# Changes to a nanobody against a bacterial HEPN domain protein

Target, a bacterial HEPN domain-containing protein (possibly one domain of it): MRKKLVEEWIYKAEEDFESALYLVKKRKKPIPDVVCFHSQQCIEKYLKAFLVKNSIEPPEIHDLQRLNRLCGDMDKNFNKISDELDILNAYAINFRYPGEKATIEESRESVLVMRKVREFIRRKVGI

Starting nanobody, numbered sequentially along the chain: QVQLVESGGGLVQPGRSLRLSCAASGYGSRIASMAWYRQAPGKQRELVASIGVLGLTYYADSVKGRFTISRDNGKNTVYLQMNSLKPEDTAVYYCNVRFTNYWGQGTQVTVSS

Predicted complex (target, then binder):
């Protein structure tokens, strides 16, 4: 049950991962806000997968820092990714609301940060 | 309290250079995506250049090849080197922490023949 639920969270996170990778390469009509959104969503779901692995019910929130504090209660090494999570949160903020648009360069940085954090969390989950 | 203080503006002739500085304080130890915007009279504020947390830079087409954004993380300062200035670069230049409402007061750049 728990192992299957962890795998389901990772599966959904990987959909966001692949979406961000595909869309960040888009040159005709680039959509960098969407890239930043999927990058943040990938990591949100990875943090939730780690919580489920540790028998913690993932809260229905999008704030990566709040999720990471819960993960940090189980493993203090999650404190090491706090700066990266701030970047992902900040770059994703405009997807939900009209206003300031992310640059293509900011979306590329979001993908790079997502890749680094994804590798960290995958190791913590044991994959 | 986050504070951004711009300096380096002035009146210059076309073809000359200026270097703008933006000193940031109160933002903690975080490295943020930083930007320069400009606003000419009667126009909307426009993004001129930005430098991201990993150092990737963006430039508006109107300034590419002439302007260079950089940062010195040790001084919490962001710079805009403006070369080959044109009258259409005349504007108030603002420093901004991207995706926040943290703005400087602006520094006037006037390019006049």
């Amino acid at each position: 049950m728990r192992k299957k639920l962890v795998e389901e969270w990772i599966y959904k996170a990987e959909e966001d991962f692949e979406s961000a990778l595909y869309l960040v390469k888009k040159r005709k009509k680039p959509i960098p806000d969407v890239v930043c959104f999927h990058s943040q969503q990938c990591i949100e779901k990875y943090l939730k997968a780690f919580l489920v692995k540790n028998s913690i019910e993932p809260p229905e929130i999008h704030d990566l820092q709040r999720l990471n504090r819960l993960c940090g209660d189980m493993d203090k090494n999650f404190n090491k990714i706090s700066d990266e999570l701030d970047i992902l949160n900040a770059y994703a903020i405009n997807f939900r609301y009209p206003g300031e648009k992310a640059t293509i360069e900011e979306s590329r940085e979001s993908v790079l940060v997502m890749r680094k954090v994804r590798e960290f969390i995958r190791r913590k989950v044991g994959i | 309290q986050v504070q951004l203080v711009e300096s380096g503006g002035g009146l210059v002739q076309p073809g000359r250079s200026l270097r703008l500085s933006c000193a940031a304080s109160g933002y903690g130890s975080r490295i943020a995506s930083m930007a320069w915007y400009r606003q000419a009279p009667g126009k909307q504020r426009e993004l001129v250049a930005s430098i991201g947390v990993l150092g990737l830079t963006y430039y508006a087409d109107s300034v590419k090849g002439r302007f260079t954004i950089s940062r010195d993380n040790g001084k919490n300062t962001v710079y805009l080197q403006m070369n080959s200035l044109k009258p259409e670069d005349t504007a108030v230049y603002y420093c901004n922490v991207r995706f926040t409402n943290y703005w400087g007061q602006g520094t006037q750049v006037t390019v006049s023949s």

The site was an acidic, largely helical surface. Target residues Asp83, Asp86, Ile87 and Tyr91 lay on one side and Glu105, Glu106, Glu109 and Leu112 on the other, with a connecting loop carrying Phe95, Glu100 and Lys101. Nothing here was measured; all structures and outcomes are computed predictions. Each variant was built on and compared with the template, the best design up to that point.

## R30M+F99Y

Once R30M+F99Y was made, the predicted interaction was severely undermined. Binder Arg30 in CDR1 had only grazed target Asp83, whereas Phe99 in CDR3 had packed against target Tyr91, Ile93, Glu100, Ala102 and Glu106. The variant had no reliable pose, so the lost charge and the added hydroxyl could not be judged separately.

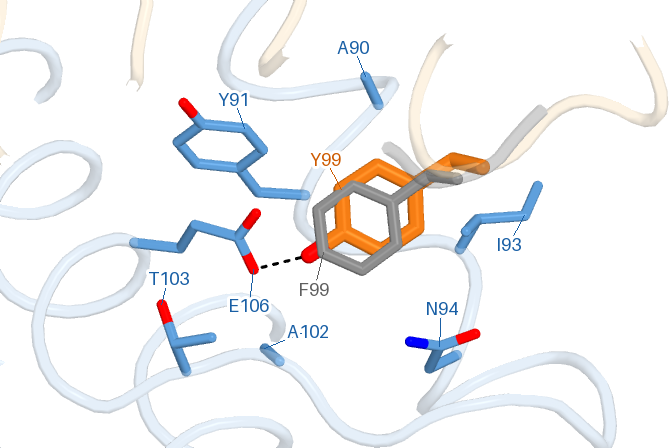
F99Y near target Tyr91, Ile93 and Glu106, with the old side chain gray, the new one orange and target residues blue. The close-ups each come from a single predicted structure, whose polar contacts are dashed; the text counts only contacts that most of the models share.

## R98Y+F99Y

The R98Y+F99Y variant was predicted to be a far worse binder than the template. Arg98 in CDR3 had formed salt bridges with target Glu100 and Glu106 and a hydrogen bond to the backbone of target Lys101. Tyrosine cannot supply that charge, though the repeated change at 99 may also have contributed. No dependable pose emerged.

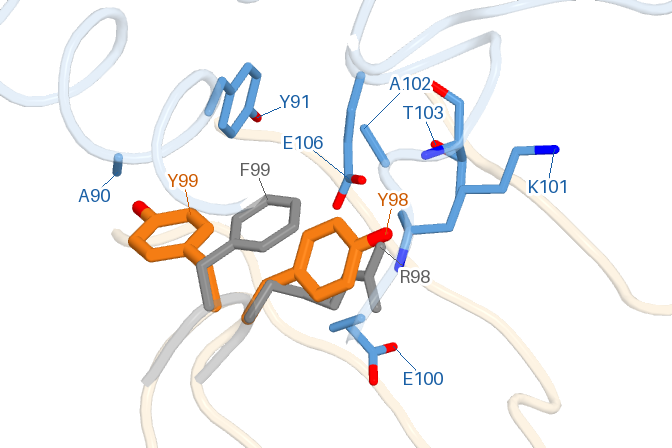
R98Y+F99Y laid onto the earlier pose, near target Tyr91, Glu100 and Glu106.

## R98K

R98K alone likely made the nanobody a much looser binder, again without a trustworthy pose. Keeping the positive charge was therefore not enough. Arginine's broad guanidinium group can probably reach both target glutamates and the Lys101 backbone together, which lysine's single amino group would struggle to do.

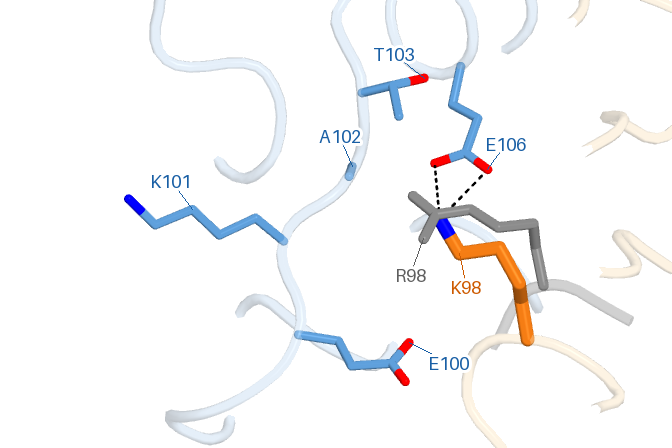
R98K near target Glu100, Lys101 and Glu106.

## R30K+V53P+L56N

Variant R30K+V53P+L56N showed a large loss in predicted affinity and could not be placed with confidence. In CDR2, Val53 had packed on target Ile87 and made backbone hydrogen bonds to Tyr91 and Glu109, while Leu56 had rested on target Glu105 and Glu109. Proline lacks a backbone NH and asparagine offers less nonpolar surface, so either could have unsettled this loop. The effect of Lys30 was not separable.

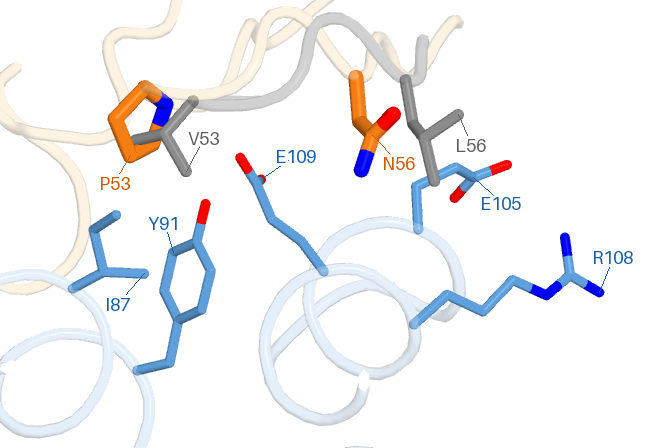
V53P and L56N near target Ile87, Glu105 and Glu109.

## R30K+T57A

With R30K+T57A, the modelled interaction was strengthened. Where Arg30 had brushed target Asp83, Lys30 formed a salt bridge with target Asp86. Ala57 in CDR2 stayed in marginal contact with target Glu105, as threonine had, and binder Phe99 stopped packing on target Glu100. The salt bridge was a plausible source of the gain, although neither change was tested alone. This variant became the template.

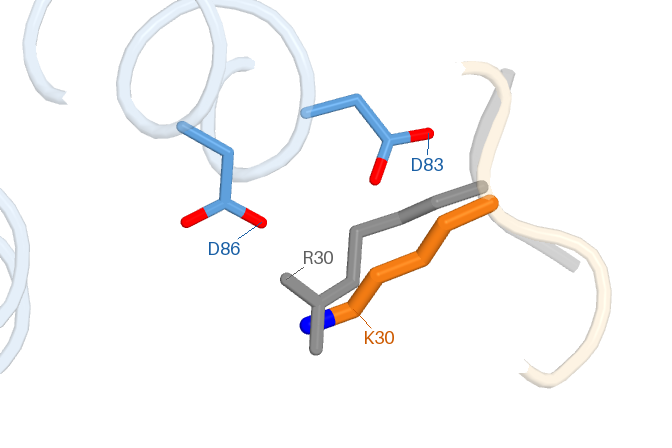
R30K beside target Asp83 and Asp86.

## F99G

The F99G variant was a better predicted binder than the template. It gave up the ring's packing on target Tyr91, Ile93, Ala102 and Glu106, and glycine only skimmed Asn94, Phe95 and Glu100. However, binder Arg98 gained a backbone hydrogen bond to target Asn94 and packing on Phe95. Binder Ser33 gained packing on target Glu106, while Tyr58 lost its packing on Glu105.

Removing the ring may have let CDR3 settle more closely against the target loop. The change was carried forward.

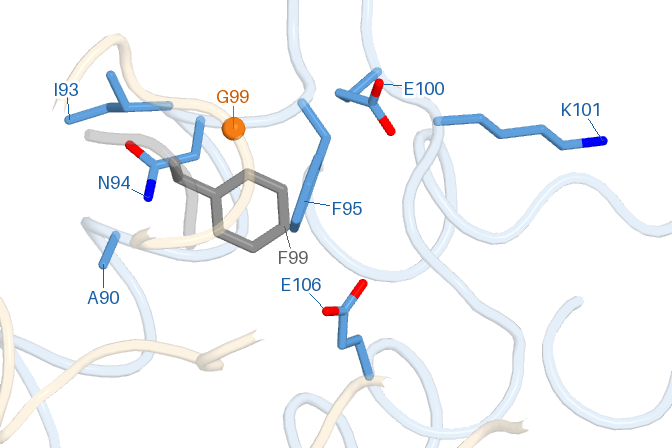
F99G near target Asn94, Phe95, Glu100 and Glu106.

## S33D+L54F+Y58F

S33D+L54F+Y58F likely made the nanobody bind far more loosely. Binder Ser33 had hydrogen-bonded to target Glu106, Leu54 had packed on Glu109 and Leu112, and Tyr58 had rested on Thr103. The variant moved to another surface, with Phe54 against target Tyr11, Glu14, Glu15 and Glu18. Asp33 paired with target Arg118 but sat near the like charge of Glu14, and Phe58 made no lasting contact. Repulsion between Asp33 and Glu106 may have disfavored the original pose.

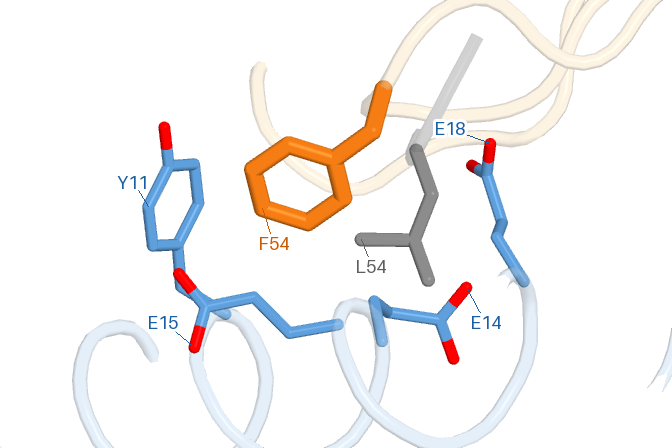
L54F near target Tyr11, Glu14, Glu15 and Glu18, with the old binder laid onto the new pose.

## Y27V+L54V

For Y27V+L54V, the calculation gave a loss in affinity. Tyr27 in CDR1 had hydrogen-bonded to target Asp83 and Asp86, and valine, with no hydroxyl, made no stable contact. Val54 kept the backbone hydrogen bond and packing with target Glu109 but no longer reached Leu112. Either loss could explain the result.

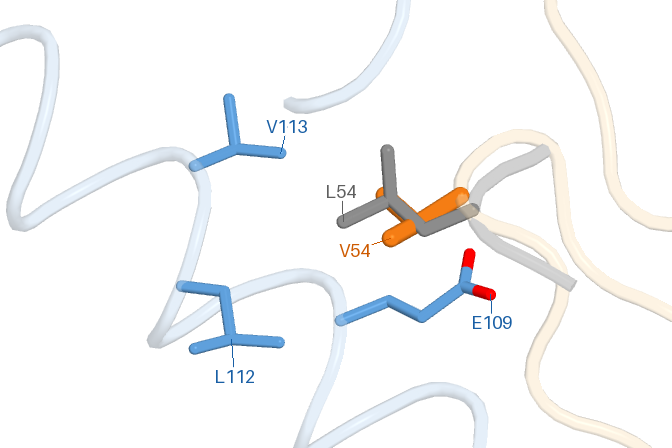
L54V near target Glu109, Leu112 and Val113.

## S33P+G52V

Once S33P+G52V was introduced, the predicted interaction was greatly weakened. Pro33 still packed on target Tyr91 but lost serine's hydrogen bond and packing with Glu106. Gly52 in CDR2 had hardly touched the target, whereas Val52 pressed on Glu105, Glu106 and Glu109.

Binder Gly55 and Leu56 lost their backbone hydrogen bonds to target Glu109, and Leu54 came off Leu112, suggesting that valine displaced the loop. Binder Arg98 gained packing on target Glu106 and the Lys30 salt bridge, absent in this template, returned, but these did not compensate.

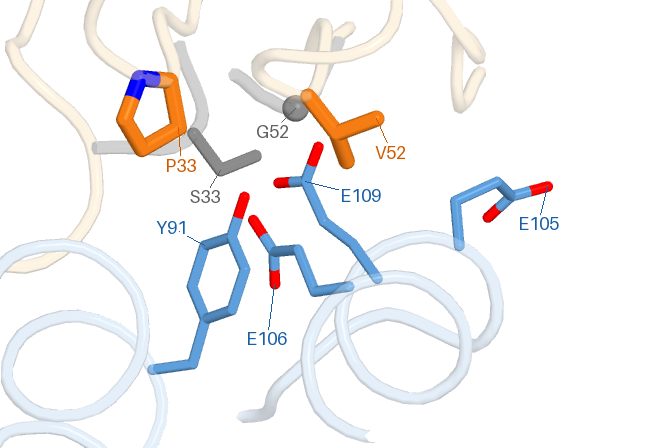
S33P+G52V near target Tyr91, Glu105, Glu106 and Glu109.

## Y27L+L54F

Against this target, Y27L+L54F was a much worse binder in the model. Leu27 lost tyrosine's hydrogen bonds to target Asp83 and Asp86, although binder Ser29 picked up one to Asp83. Phe54 kept leucine's contacts with target Glu109 and Leu112. Elsewhere, binder Gly55 lost its backbone hydrogen bond to target Glu109, and Arg98 its bond to Asn94. Retaining nonpolar contact at 54 was evidently insufficient, but the changes could not be disentangled.

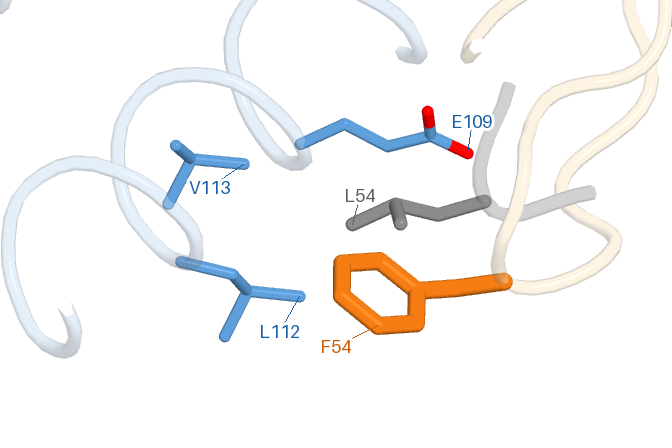
L54F near target Glu109, Leu112 and Val113.

## S33R+N101D

S33R+N101D was expected to loosen binding greatly, and no reliable pose was found. Ser33 had fitted against target Tyr91 and Glu106, where arginine may have been too large. Binder Asn101 in CDR3 had made no persistent contact, but aspartate there added negative charge against an acidic target.

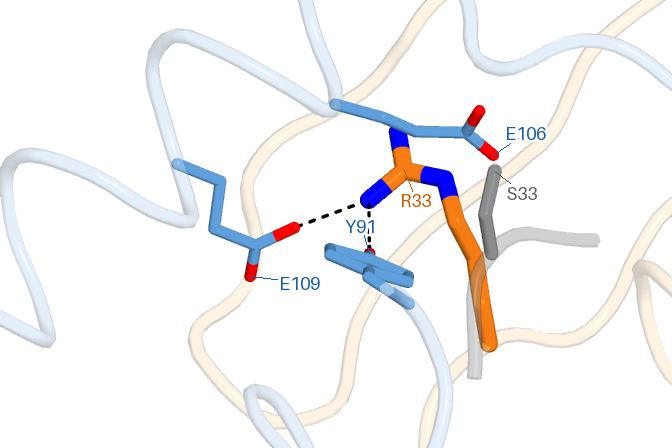
S33R near target Tyr91, Glu106 and Glu109.

## S33K

Variant S33K showed a large drop in computed affinity, also without a credible pose. This isolated position 33, where a positive charge might have seemed a good match for target Glu106. The space beside target Tyr91 probably suited a short hydroxyl side chain better than a long, charged one.

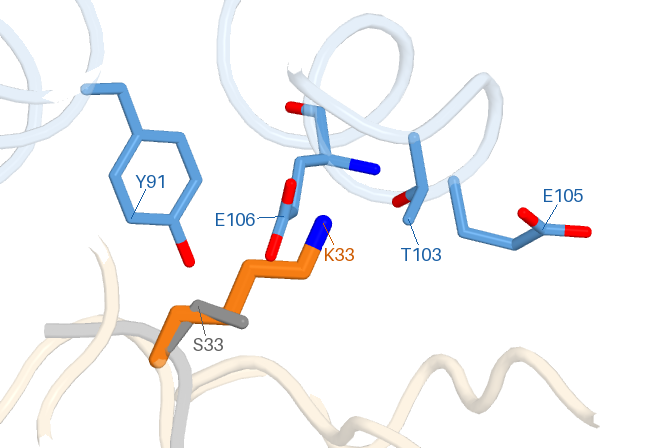
S33K laid onto the earlier pose, near target Tyr91, Glu105 and Glu106.

## L56R

Once L56R was made, the modelled interaction was sharply undermined. Arg56 kept leucine's packing on target Glu105 and Glu109 and the backbone hydrogen bond, and it added a salt bridge with Glu105. It also lay against the like charge of target Arg108. That repulsion, with the cost of partly burying a charge, may have outweighed the new pairing.

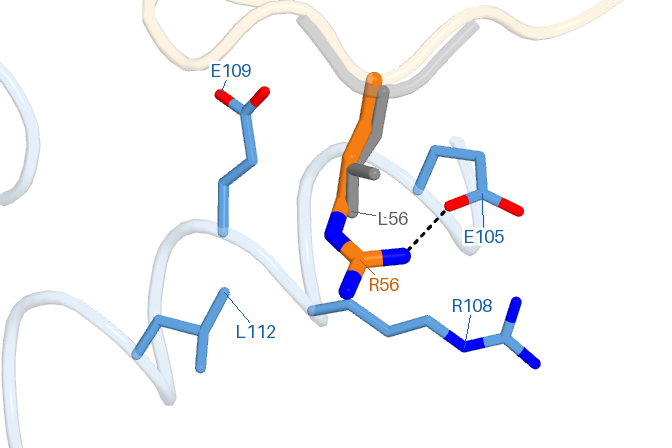
L56R among target Glu105, Arg108 and Glu109.

## L54H+R98I+G99H

The L54H+R98I+G99H variant was predicted to bind far worse than the template, and its pose changed. His54 left target Glu109 and Leu112 to hydrogen-bond with Asp83. Ile98 had none of arginine's salt bridges and only grazed target Ile87 and Ala90, while His99 packed on Ala90. Losing Arg98 was a likely contributor, given the R98K result.

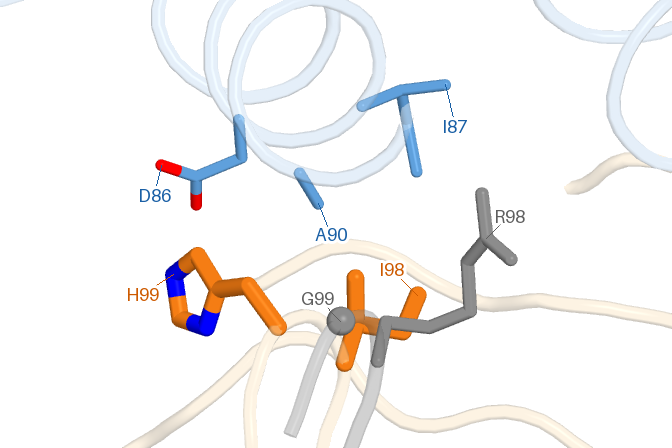
R98I and G99H near target Asp86, Ile87 and Ala90, with the old binder laid onto the new pose.

## I31Q+G52V+T100S

I31Q+G52V+T100S likely made for a much looser binder. Gln31 in CDR1 extended isoleucine's packing on target Asp86 to Asp83, and Ser100 in CDR3 lost threonine's faint contact with target Asn94. Val52 again pressed on target Glu105, Glu106 and Glu109. Binder Gly55 and Leu56 again lost their backbone hydrogen bonds to Glu109, and Leu56 its packing there. The recurrence pointed to crowding by valine, although G52V was never tested alone.

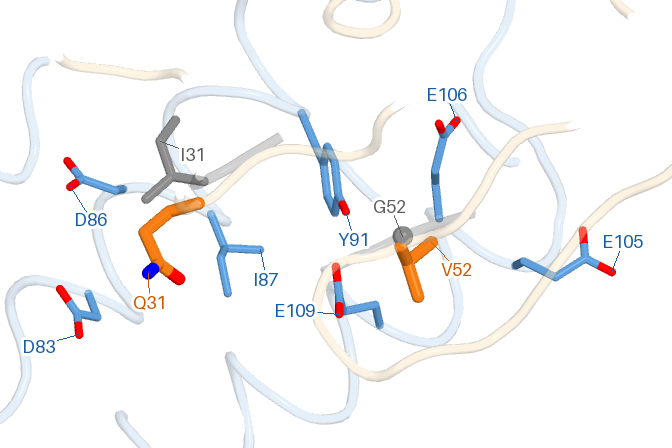
I31Q and G52V near target Asp83, Asp86, Glu106 and Glu109.

## G99Y

Variant G99Y gave a large loss in predicted affinity. Unlike glycine, Tyr99 packed on target Tyr91, Ile93, Asn94 and Glu106, and hydrogen-bonded to Glu106. Yet the contacts gained with F99G disappeared: those of binder Arg98 with target Asn94 and Phe95, and the packing of Ser33 on Glu106. A ring here appeared to make its contacts at its neighbors' expense.

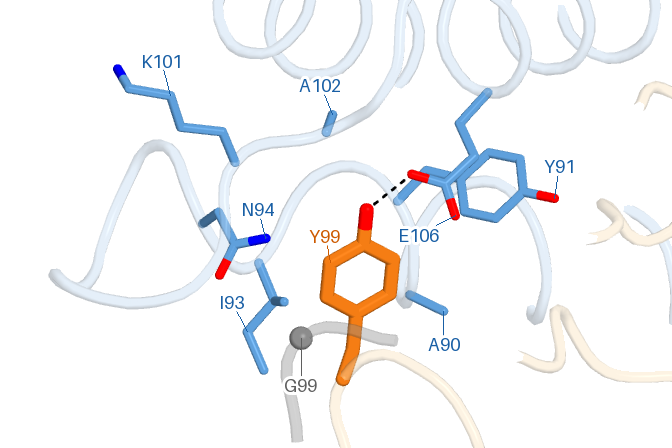
G99Y near target Tyr91, Ile93, Asn94 and Glu106.

## G28K+S29G+N101G

With G28K+S29G+N101G, the predicted interaction was strengthened. Binder positions 28 and 101 had no sustained contact before or after, and Gly29 only brushed target Asp86, where serine had made no steady contact. The gains lay nearby in CDR1: Lys30 made a backbone hydrogen bond to target Asp86, and both Lys30 and Ala32 packed on target Ile87. Glycine may have let the loop reshape, and Lys28 may have added long-range attraction, but no change could be credited alone. All three were kept.

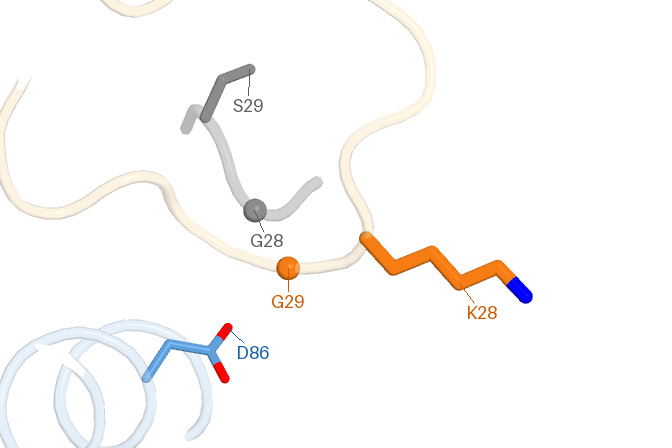
G28K and S29G near target Asp86, with the old binder laid onto the new pose.

## The resulting design

The best design overall carried G28K+S29G+R30K+T57A+F99G+N101G. It was predicted to bind far better than the starting nanobody, with a confidently modelled interface.

Its sequence: QVQLVESGGGLVQPGRSLRLSCAASGYKGKIASMAWYRQAPGKQRELVASIGVLGLAYYADSVKGRFTISRDNGKNTVYLQMNSLKPEDTAVYYCNVRGTGYWGQGTQVTVSS

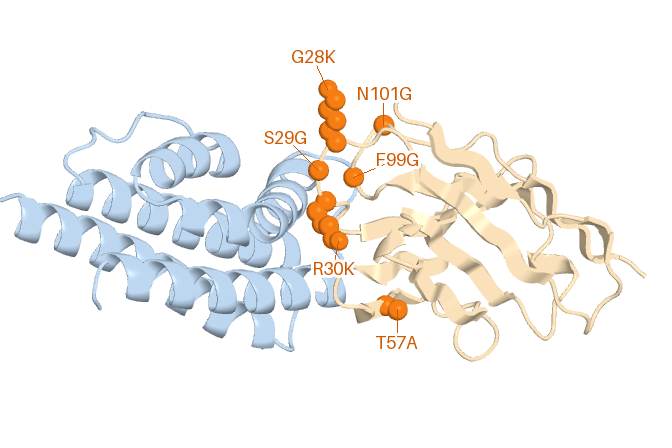
The final complex, with the target pale blue, the binder pale orange and side chains that differ from the start as orange spheres.

## What this target wants from a binder

The predictions favored arginine at binder position 98, bridging target Glu100 and Glu106, with glycine beside it at 99. They favored a small hydrogen-bonding serine at 33, against target Tyr91 and Glu106. Framework Tyr37, never varied, also hydrogen-bonded to target Glu100.

In CDR2, the preferred models held target Glu109 with backbone hydrogen bonds from residues 53 to 56. That arrangement went with glycine at 52, and with nonpolar Val53 on target Ile87, Leu54 on Leu112 and Leu56 on Glu105 and Arg108. In CDR1, Lys30 and Ala32 lay along the target helix bearing Asp86 and Ile87. Keeping binder Tyr27 was also favored, though it was only replaced alongside Leu54 and was not among the final model's main contacts.

The predictions argued against replacing Arg98, even with lysine, against a ring at 99, and probably against bulk at 52. Despite the acidic surface, they also disfavored positive side chains at 33 and 56. A new contact was of little predicted value when it disturbed those its neighbors already made.